Design review of a minibinder against a bacterial NADPH-dependent FMN reductase-like domain-containing protein

The binder covers a patch of the target made of a short strand, the loops around it and parts of nearby helices. The patch mixes charged side chains with a methionine, a tyrosine and a phenylalanine. The target is a bacterial NADPH-dependent FMN reductase-like domain-containing protein, and the binder is a helical miniprotein of 77 residues. Nothing here is measured: all structures and outcomes are computed predictions.

Target sequence: MNNPATDNTQTTPTQAAPTQKASASKKKQITVLVGSLRGGSFARKIAKQAIELLPEDCTGTIVEIGHLPLYNFDYDDPEVTDVQTPDSYTEFRETIKASDGILFVTSENNRTIPACLKNAIDIGSKPNSDVAWKHLPAGIISHSVGRMGGYSSQKNLRLALSYFDMPTPGQPEVFLGQSPSLLDDAGAFNNDKTRDFVADYLRRFAELMR

Starting binder: SEDVAEINAGLSAEDQEFIRQLLEMAENGEDEQIKNIVDQQYIVAKDQGNELLARFLKILKDNPLESFLDILQEAFQ

Folding the sequences together gives this model.
């Protein structure tokens, strides 16, 4: 149980904070960003499966991005004084900065990531003095209805993330092709090899968070 | 049974294009990424009853990574 303020330690005597965590054991917080807005999204189903397959010391939460206004530099330009940064940008940026890692689960549109995901990336990339993505570990799962599993989308995403120095597992790369055939009616992976491959990838990703 | 050109010629046009995309990856040195895709798509092909594609993918699965470019080039001979 408990708390305190614990403290652990010393400043409060012995009881400080922490030690104790109040006290579930502390889990790494992973923000999961889904590159699809539609209700029947296979990317969302895959994201939910990935959250269930995270190591036990991690918690994953899908953070919605569909409400973020399209990025406009005026919102972050100190010389533009007649507009305000949207509250949604501020909340999104704070959510990203509070995360221990980011898991991207993306489809592929026109050989690249969907517009909603690119917009979220642009929003977190500003202001230049406080880039939310910088140095955060990232995991990437791509998918497609075709057999290539979002290969081009994943390569384009990796290029963007390298700009922010986000550590990412170099191998394996997870390409989930013909993704409707990989899921059962409940949205779970329908075979152990796919499930184990994704779980092993997520363990490698989690090892980058510290 | 390892005549990859004959197997590829019997694939649907869509599956031949998939094999060509794998060849392009092999030309770029992405053999481990090919293996990851092939391992998954073998399962999918078997589940779909696509035995000819499954047979092609099994040939890749059963060979070392360094042979992928040669196998994939031969498929289009």
């Amino acid at each position: 149980m408990n708390n305190p303020a614990t403290d652990n330690t010393q400043t409060t005597p012995t009881q400080a904070a922490p030690t104790q965590k109040a006290s579930a054991s502390k889990k790494k917080q992973i923000t999961v960003l889904v590159g699809s807005l539609r209700g029947g999204s296979f990317a969302r189903k895959i994201a939910k499966q990935a959250i269930e397959l995270l190591p036990e010391d991690c918690t994953g939460t899908i953070v919605e991005i569909g409400h973020l206004p399209l990025y406009n530099f005026d919102y972050d330009d100190p010389e533009v004084t007649d507009v305000q940064t949207p509250d949604s940008y501020t909340e999104f940026r704070e959510t990203i900065k509070a995360s221990d890692g980011i898991l991207f689960v993306t489809s592929e549109n026109n050989r690249t990531i969907p517009a909603c995901l690119k917009n979220a990336i642009d929003i977190g990339s500003k202001p230049n003095s406080d880039v939310a993505w910088k140095h955060l570990p990232a995991g990437i799962i791509s998918h497609s209805v075709g057999r290539m599993g979002g290969y081009s989308s994943q390569k384009n995403l990796r290029l963007a993330l390298s700009y922010f120095d986000m550590p990412t597992p170099g191998q394996p790369e997870v390409f989930l092709g013909q993704s409707p055939s990989l899921l059962d009616d409940a949205g779970a992976f329908n075979n152990d090899k796919t499930r184990d491959f994704v779980a092993d990838y997520l363990r490698r990703f989690a090892e980058l968070m510290r | 049974s390892e005549d990859v050109a004959e197997i590829n010629a019997g694939l649907s046009a869509e599956d031949q294009e998939f094999i060509r995309q794998l060849l392009e990856m092999a030309e770029n040195g992405e053999d481990e990424q090919i293996k990851n895709i092939v391992d998954q798509q073998y399962i999918v092909a078997k589940d779909q009853g696509n035995e000819l594609l499954a047979r092609f993918l099994k040939i890749l699965k059963d060979n070392p990574l360094e042979s992928f470019l040669d196998i994939l080039q031969e498929a289009f001979q």

At the start, the binder's second helix lies against target Arg147, Met148 and Tyr151, and its third helix runs along the target from Glu173 to Gln178. Each round edits the reference, meaning the best design so far. Residues numbered above 100 always belong to the target, and the rest to the binder.

Round 1 changes phenylalanine 18 to leucine, glutamate 30 to glutamine and leucine 53 to methionine. Phe18 rests on target Arg147 and Met148, and Leu53 on Arg147, while Glu30 hydrogen-bonds to Tyr151 and forms a salt bridge with Lys155. The edits are predicted to destabilize the complex greatly and are dropped. No reliable binding geometry emerges, so the loss of an aromatic face and a charge pair is only a possible cause.

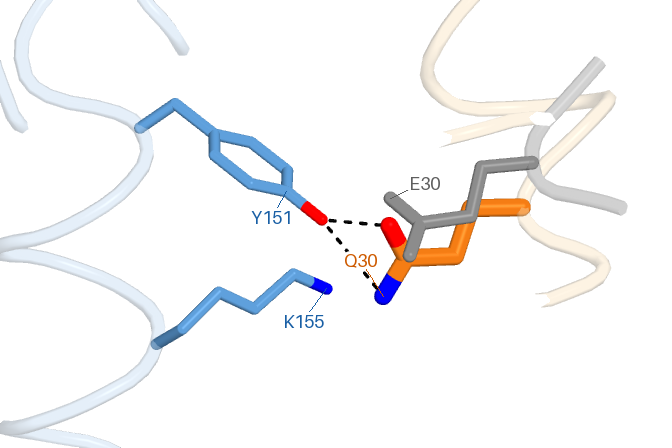
Glutamate 30 to glutamine beside target Tyr151 and Lys155, with the old side chain in gray, the new one in orange and target residues in blue. Each close-up shows one of several predicted models, with close polar atoms joined by dashes; the text goes by what most predictions agree on, which may be fewer bonds.

Round 2 changes methionine 25, which lies against target Met148 and Tyr151, to glutamine. The variant shows essentially no change in predicted affinity, and the reference stays. Gln25 gives up Met148 but keeps Tyr151 and adds a hydrogen bond to it, so a polar contact may be making up for a nonpolar one.

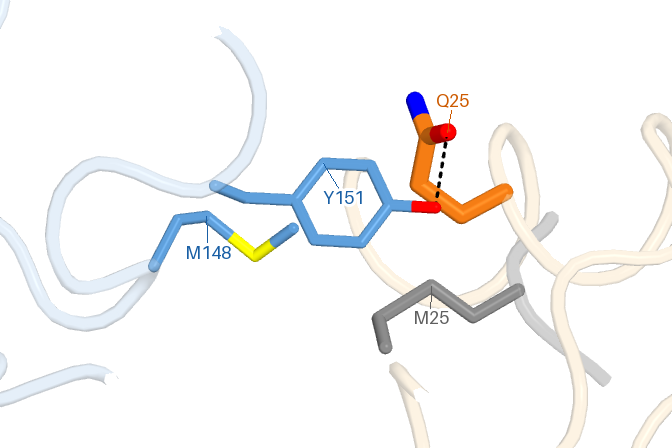
Methionine 25 to glutamine, with target Met148 and Tyr151.

Round 3 changes glutamate 32 to leucine, isoleucine 37 to glutamine and glutamine 48 to methionine. Glu32 grazes target Gln171, Ile37 sits on Phe175, and Gln48 hydrogen-bonds to Arg147 and Gln178. Computationally, this variant binds far less favorably than the reference and is set aside. It cannot be placed on the target with confidence. A polar amide may suit the Phe175 ring poorly, but the three effects cannot be separated.

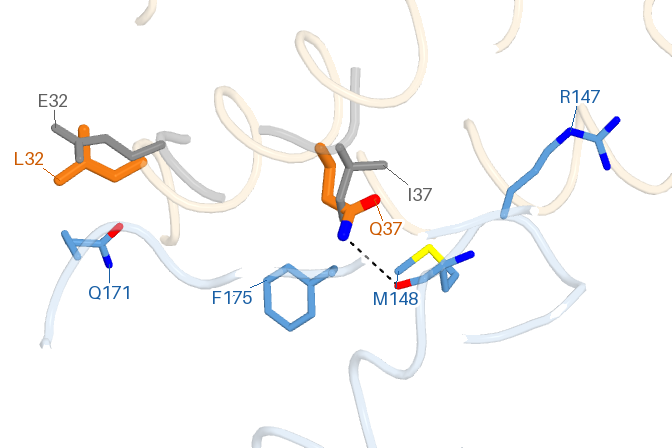
Isoleucine 37 to glutamine and glutamate 32 to leucine, with target Arg147, Met148, Gln171 and Phe175.

Round 4 changes phenylalanine 18 to methionine, glutamine 21 to asparagine and glutamine 48 to arginine. Phe18 covers target Arg147 and Met148, Gln21 touches Met148, and Gln48 bonds to Arg147 and Gln178. The modelled complex is strongly destabilized, and the edits are discarded. The new contacts are uncertain, though an arginine near Arg147 could be repelled, and the other two edits could leave Met148 less covered.

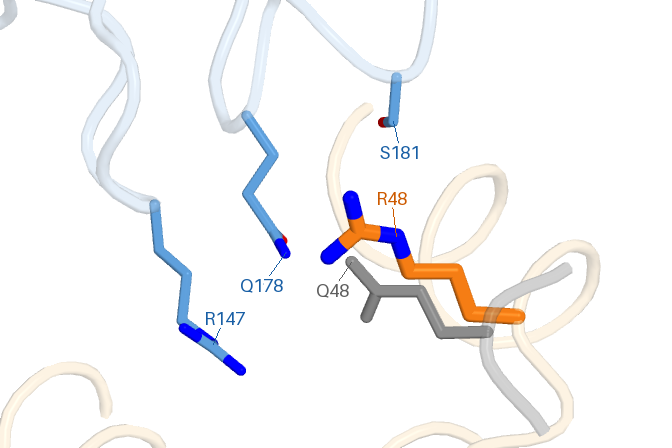
Glutamine 48 to arginine, with target Arg147, Gln178 and Ser181.

Round 5 changes aspartate 15 to glutamine, glutamine 41 to histidine and glutamine 48 to threonine. All three engage target Arg147, Asp15 by a salt bridge and the glutamines by hydrogen bonds. Gln41 also bonds to the Gly177 backbone, and Gln48 to Gln178. The variant shows a large loss in predicted affinity, so the starting design remains the reference. There is no dependable structure to inspect, but disturbing three partners of one arginine is a plausible cause.

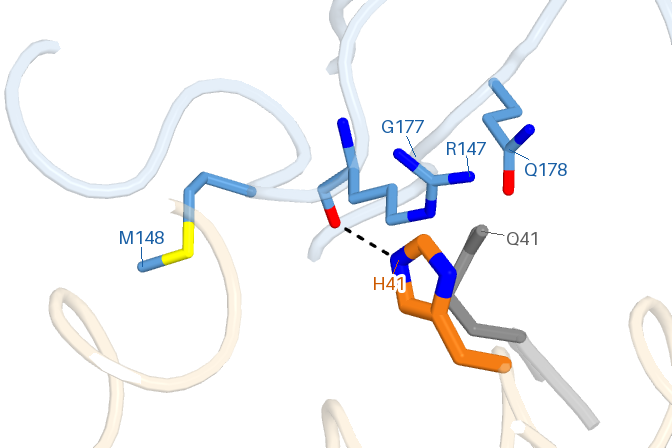
Glutamine 41 to histidine, with target Arg147, Met148, Gly177 and Gln178.

Round 6 changes lysine 46, which has no lasting contact with the target, to glutamate. Computationally, this variant binds more favorably than the reference and replaces it. Glu46 only brushes target Lys193, while binder Gln33 gains contact with Tyr151, and binder Asn36 leaves Phe197 and reaches Gln171 and Pro172. Direct contact at position 46 explains little. The likely benefit is electrostatic, since a negative charge replaces a positive one near a target lysine.

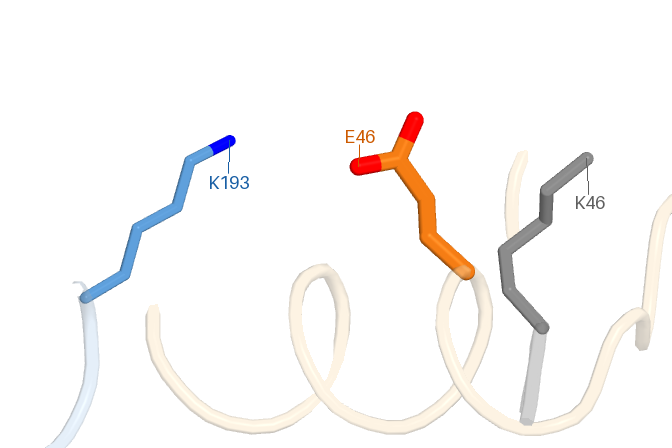
Lysine 46 to glutamate, with target Lys193.

Round 7 changes methionine 25 to arginine, asparagine 36 to serine and leucine 53 to arginine. Met25 touches target Met148 and Tyr151, Asn36 bonds to Gln171 and lies along Pro172, Glu173 and Phe175, and Leu53 leans on Arg147. The edits greatly destabilize the predicted complex and are not kept. Arg25 lands near target Arg111 and Arg53 near Arg147, while Ser36 retains most of the asparagine's contacts. Binder Gln41 loses its bonds to Arg147 and Gly177. Repulsion between like charges probably outweighs a new bond from Arg53 to Gln178.

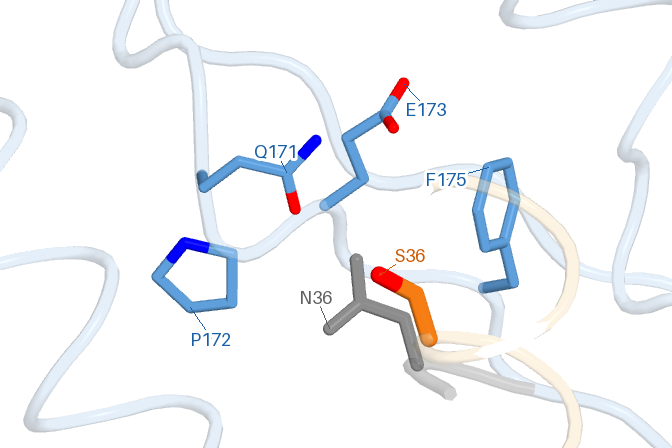
Asparagine 36 to serine, with target Gln171, Pro172, Glu173 and Phe175.

Round 8 changes valine 44, which rests against target Gln178, to leucine. The variant loses predicted affinity, and valine stays. Leu44 meets target Leu182 instead, and further along the helix binder Gln33 comes off Tyr151 and Asn36 stops packing against Pro172 and Glu173. The longer side chain may lever the helix out of its seat.

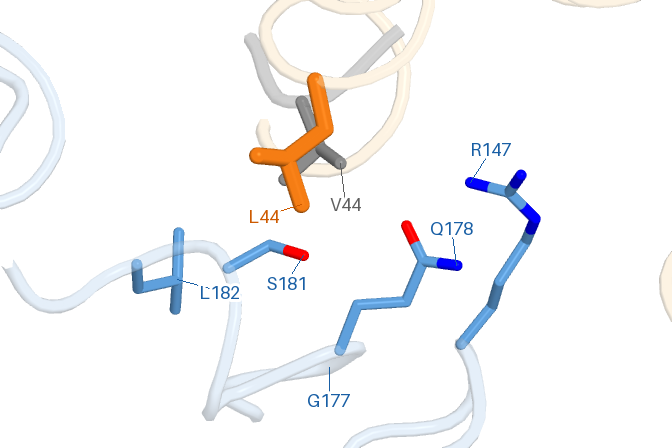
Valine 44 to leucine, with target Arg147, Gly177, Gln178, Ser181 and Leu182.

Round 9 changes glutamate 32, in marginal contact with target Gln171, to aspartate. Computationally, this variant binds comparably to the reference, which is retained. Asp32 touches Gln171 just as lightly. Shortening a peripheral side chain while keeping its charge seems to matter little.

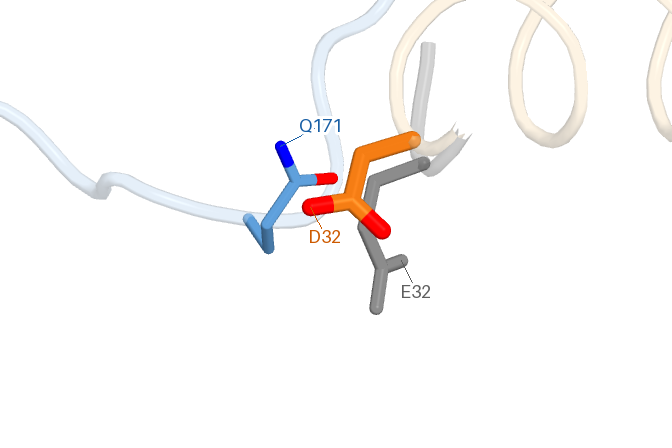
Glutamate 32 to aspartate, with target Gln171.

Round 10 changes glutamate 30 to isoleucine, glutamine 33 to valine and valine 44 to tyrosine. Glu30 bonds to target Tyr151 and pairs with Lys155, Gln33 bonds to Glu173 while touching Tyr151 and Phe175, and Val44 meets Gln178. The edits are predicted to destabilize the complex and are dropped. Ile30 makes no stable contact, Val33 keeps only Tyr151, and Tyr44 lies on Gln178 and Ser181. Binder Gln41 again loses its hydrogen bonds. The missing polar contacts are a likely cause, and extra bulk at position 44 may contribute, as in round 8.

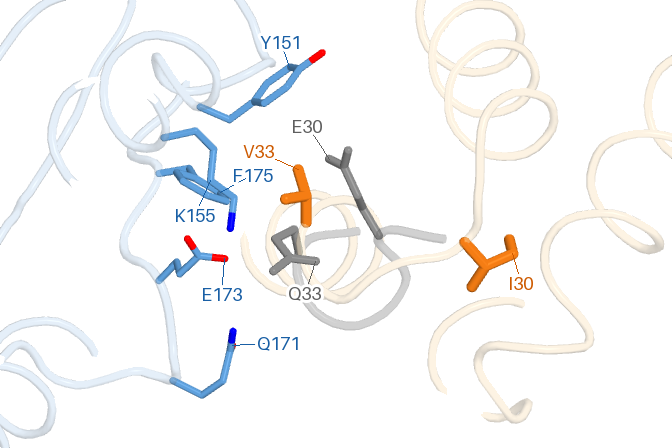
Glutamine 33 to valine and glutamate 30 to isoleucine, with target Tyr151, Lys155, Gln171, Glu173 and Phe175.

Round 11 changes glutamate 32 to aspartate, glutamine 33 to serine and asparagine 50 to phenylalanine. Glu32 skims target Gln171, Gln33 bonds to Glu173 and touches Tyr151 and Phe175, and Asn50, in a loop, scarcely reaches Arg147. The variant gains predicted affinity and becomes the reference. Ser33 keeps both aromatic neighbors and hydrogen-bonds to Lys155 as well as Glu173. Phe50 lies against Arg147, and Asp32 stays peripheral. A hydroxyl can bridge oppositely charged groups, and an aromatic ring suits the flat end of an arginine, so either edit could explain the gain, whereas Asp32 alone is neutral in round 9. Binder Gln48 loses its bonds to Arg147 and Gln178, which suggests they are dispensable here.

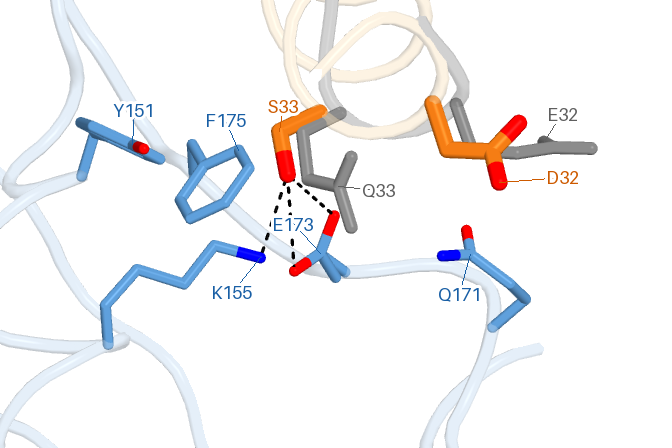
Glutamine 33 to serine and glutamate 32 to aspartate, with target Tyr151, Lys155, Gln171, Glu173 and Phe175.

Round 12 changes glutamate 66 to proline, serine 67 to lysine and aspartate 70 to glutamate. All sit in the binder's fifth helix without persistent target contact. Computationally, this variant binds about as well as the reference and is not adopted. The new residues also stay off the target, which probably accounts for the result.

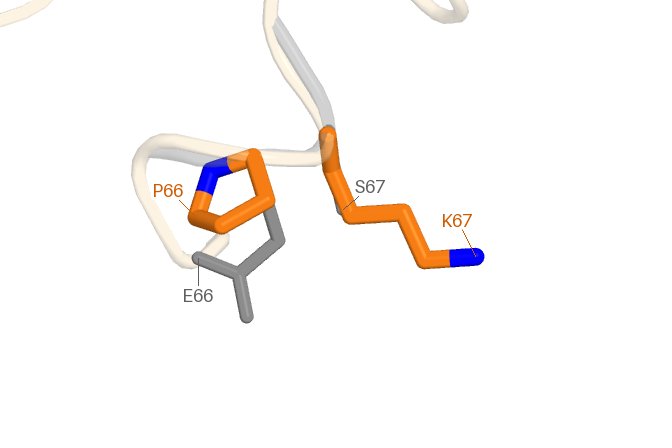
Glutamate 66 to proline and serine 67 to lysine, with no target residue near enough to draw.

Round 13 changes glutamate 30 to aspartate, serine 33 to aspartate and glutamine 41 to arginine. Glu30 now only grazes target Tyr151 and Lys155, Ser33 bridges Lys155 and Glu173, and Gln41 bonds to Arg147 and the Gly177 backbone. The edits severely destabilize the modelled complex and are discarded. The binder's placement is too uncertain to read contacts from, but Asp33 would plausibly face a like charge in Glu173, as would Arg41 in Arg147.

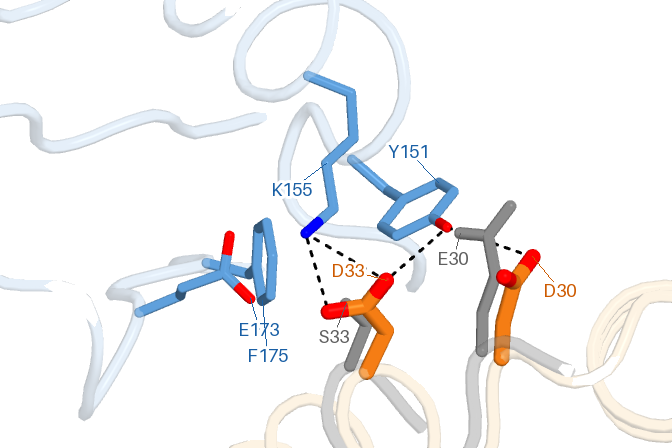
Serine 33 to aspartate and glutamate 30 to aspartate, with target Tyr151, Lys155, Glu173 and Phe175.

Round 14 changes aspartate 15 to lysine, phenylalanine 18 to arginine and phenylalanine 50 to aspartate. Asp15 forms a salt bridge with target Arg147, both rings lie against that arginine, and Phe18 also touches Met148. The variant shows a loss in predicted affinity, and the reference stands. Lys15 puts a positive charge beside Arg147, Arg18 keeps the old ring's partners, and Asp50 disengages. Binder Gln41 loses its bond to Gly177. Binder Glu14 takes up a salt bridge with Arg147, which may soften the cost of the repulsion and the lost rings.

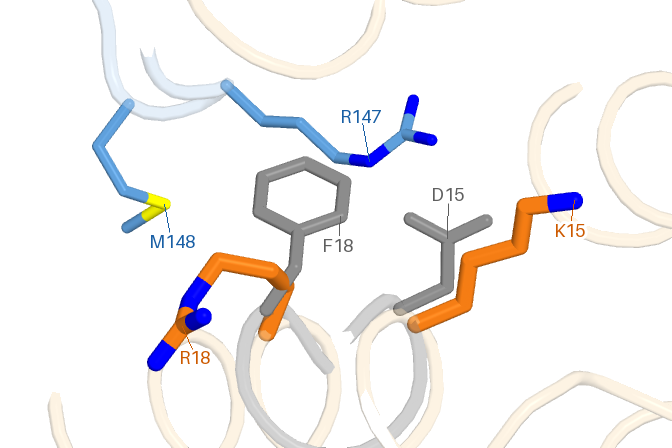
Phenylalanine 18 to arginine and aspartate 15 to lysine, with target Arg147 and Met148.

Round 15 changes only glutamate 66, which has no regular partner on the target, to proline. Computationally, this variant binds comparably to the reference and is not carried forward. Pro66 finds no partner either, in agreement with round 12.

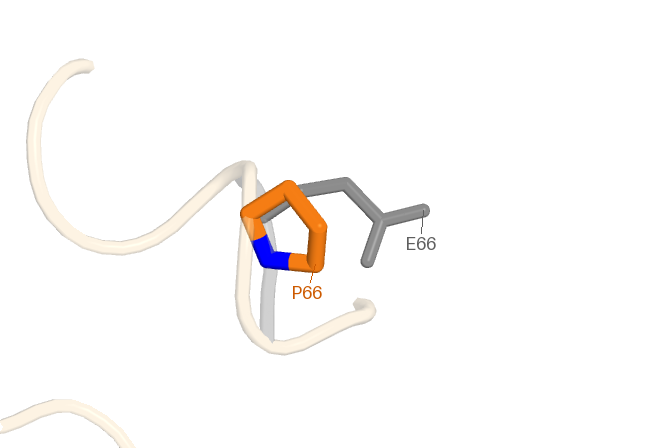
Glutamate 66 to proline, with no target residue close enough to show.

The best design is the one from round 11, which carries glutamate 32 to aspartate, glutamine 33 to serine, lysine 46 to glutamate and asparagine 50 to phenylalanine. It is predicted to bind far better than the start, and its interface is modelled with confidence.

Final binder: SEDVAEINAGLSAEDQEFIRQLLEMAENGEDDSIKNIVDQQYIVAEDQGFELLARFLKILKDNPLESFLDILQEAFQ

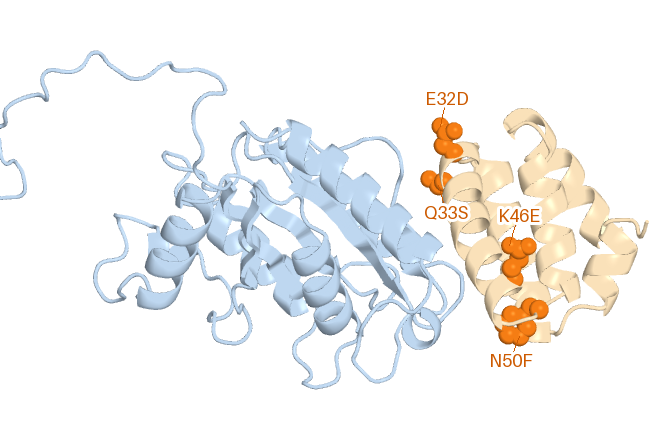
The whole final complex, with the target in pale blue, the binder in pale orange and the side chains that differ from the start as orange spheres.

The predictions favor a binder that surrounds target Arg147 with an acid at position 15, aromatic rings at 18 and 50, a leucine at 53, and a glutamine at 41 that also bonds to the Gly177 backbone. Over target Tyr151 and Phe175, they favor a nonpolar side chain at binder position 37 and a small hydroxyl at 33 that reaches Lys155 and Glu173, with Asn36 bonding to Gln171 and Glu173. These preferences rest on modelled contacts and grouped edits. Single edits support glutamate over lysine at 46, near target Lys193, and valine over leucine at 44, while glutamine at 25, aspartate at 32 and proline at 66 are tolerated. The predictions argue against positive charge near Arg147, extra bulk at 44, and combinations that put an acid at 33 or strip the polar groups facing Lys155 and Glu173.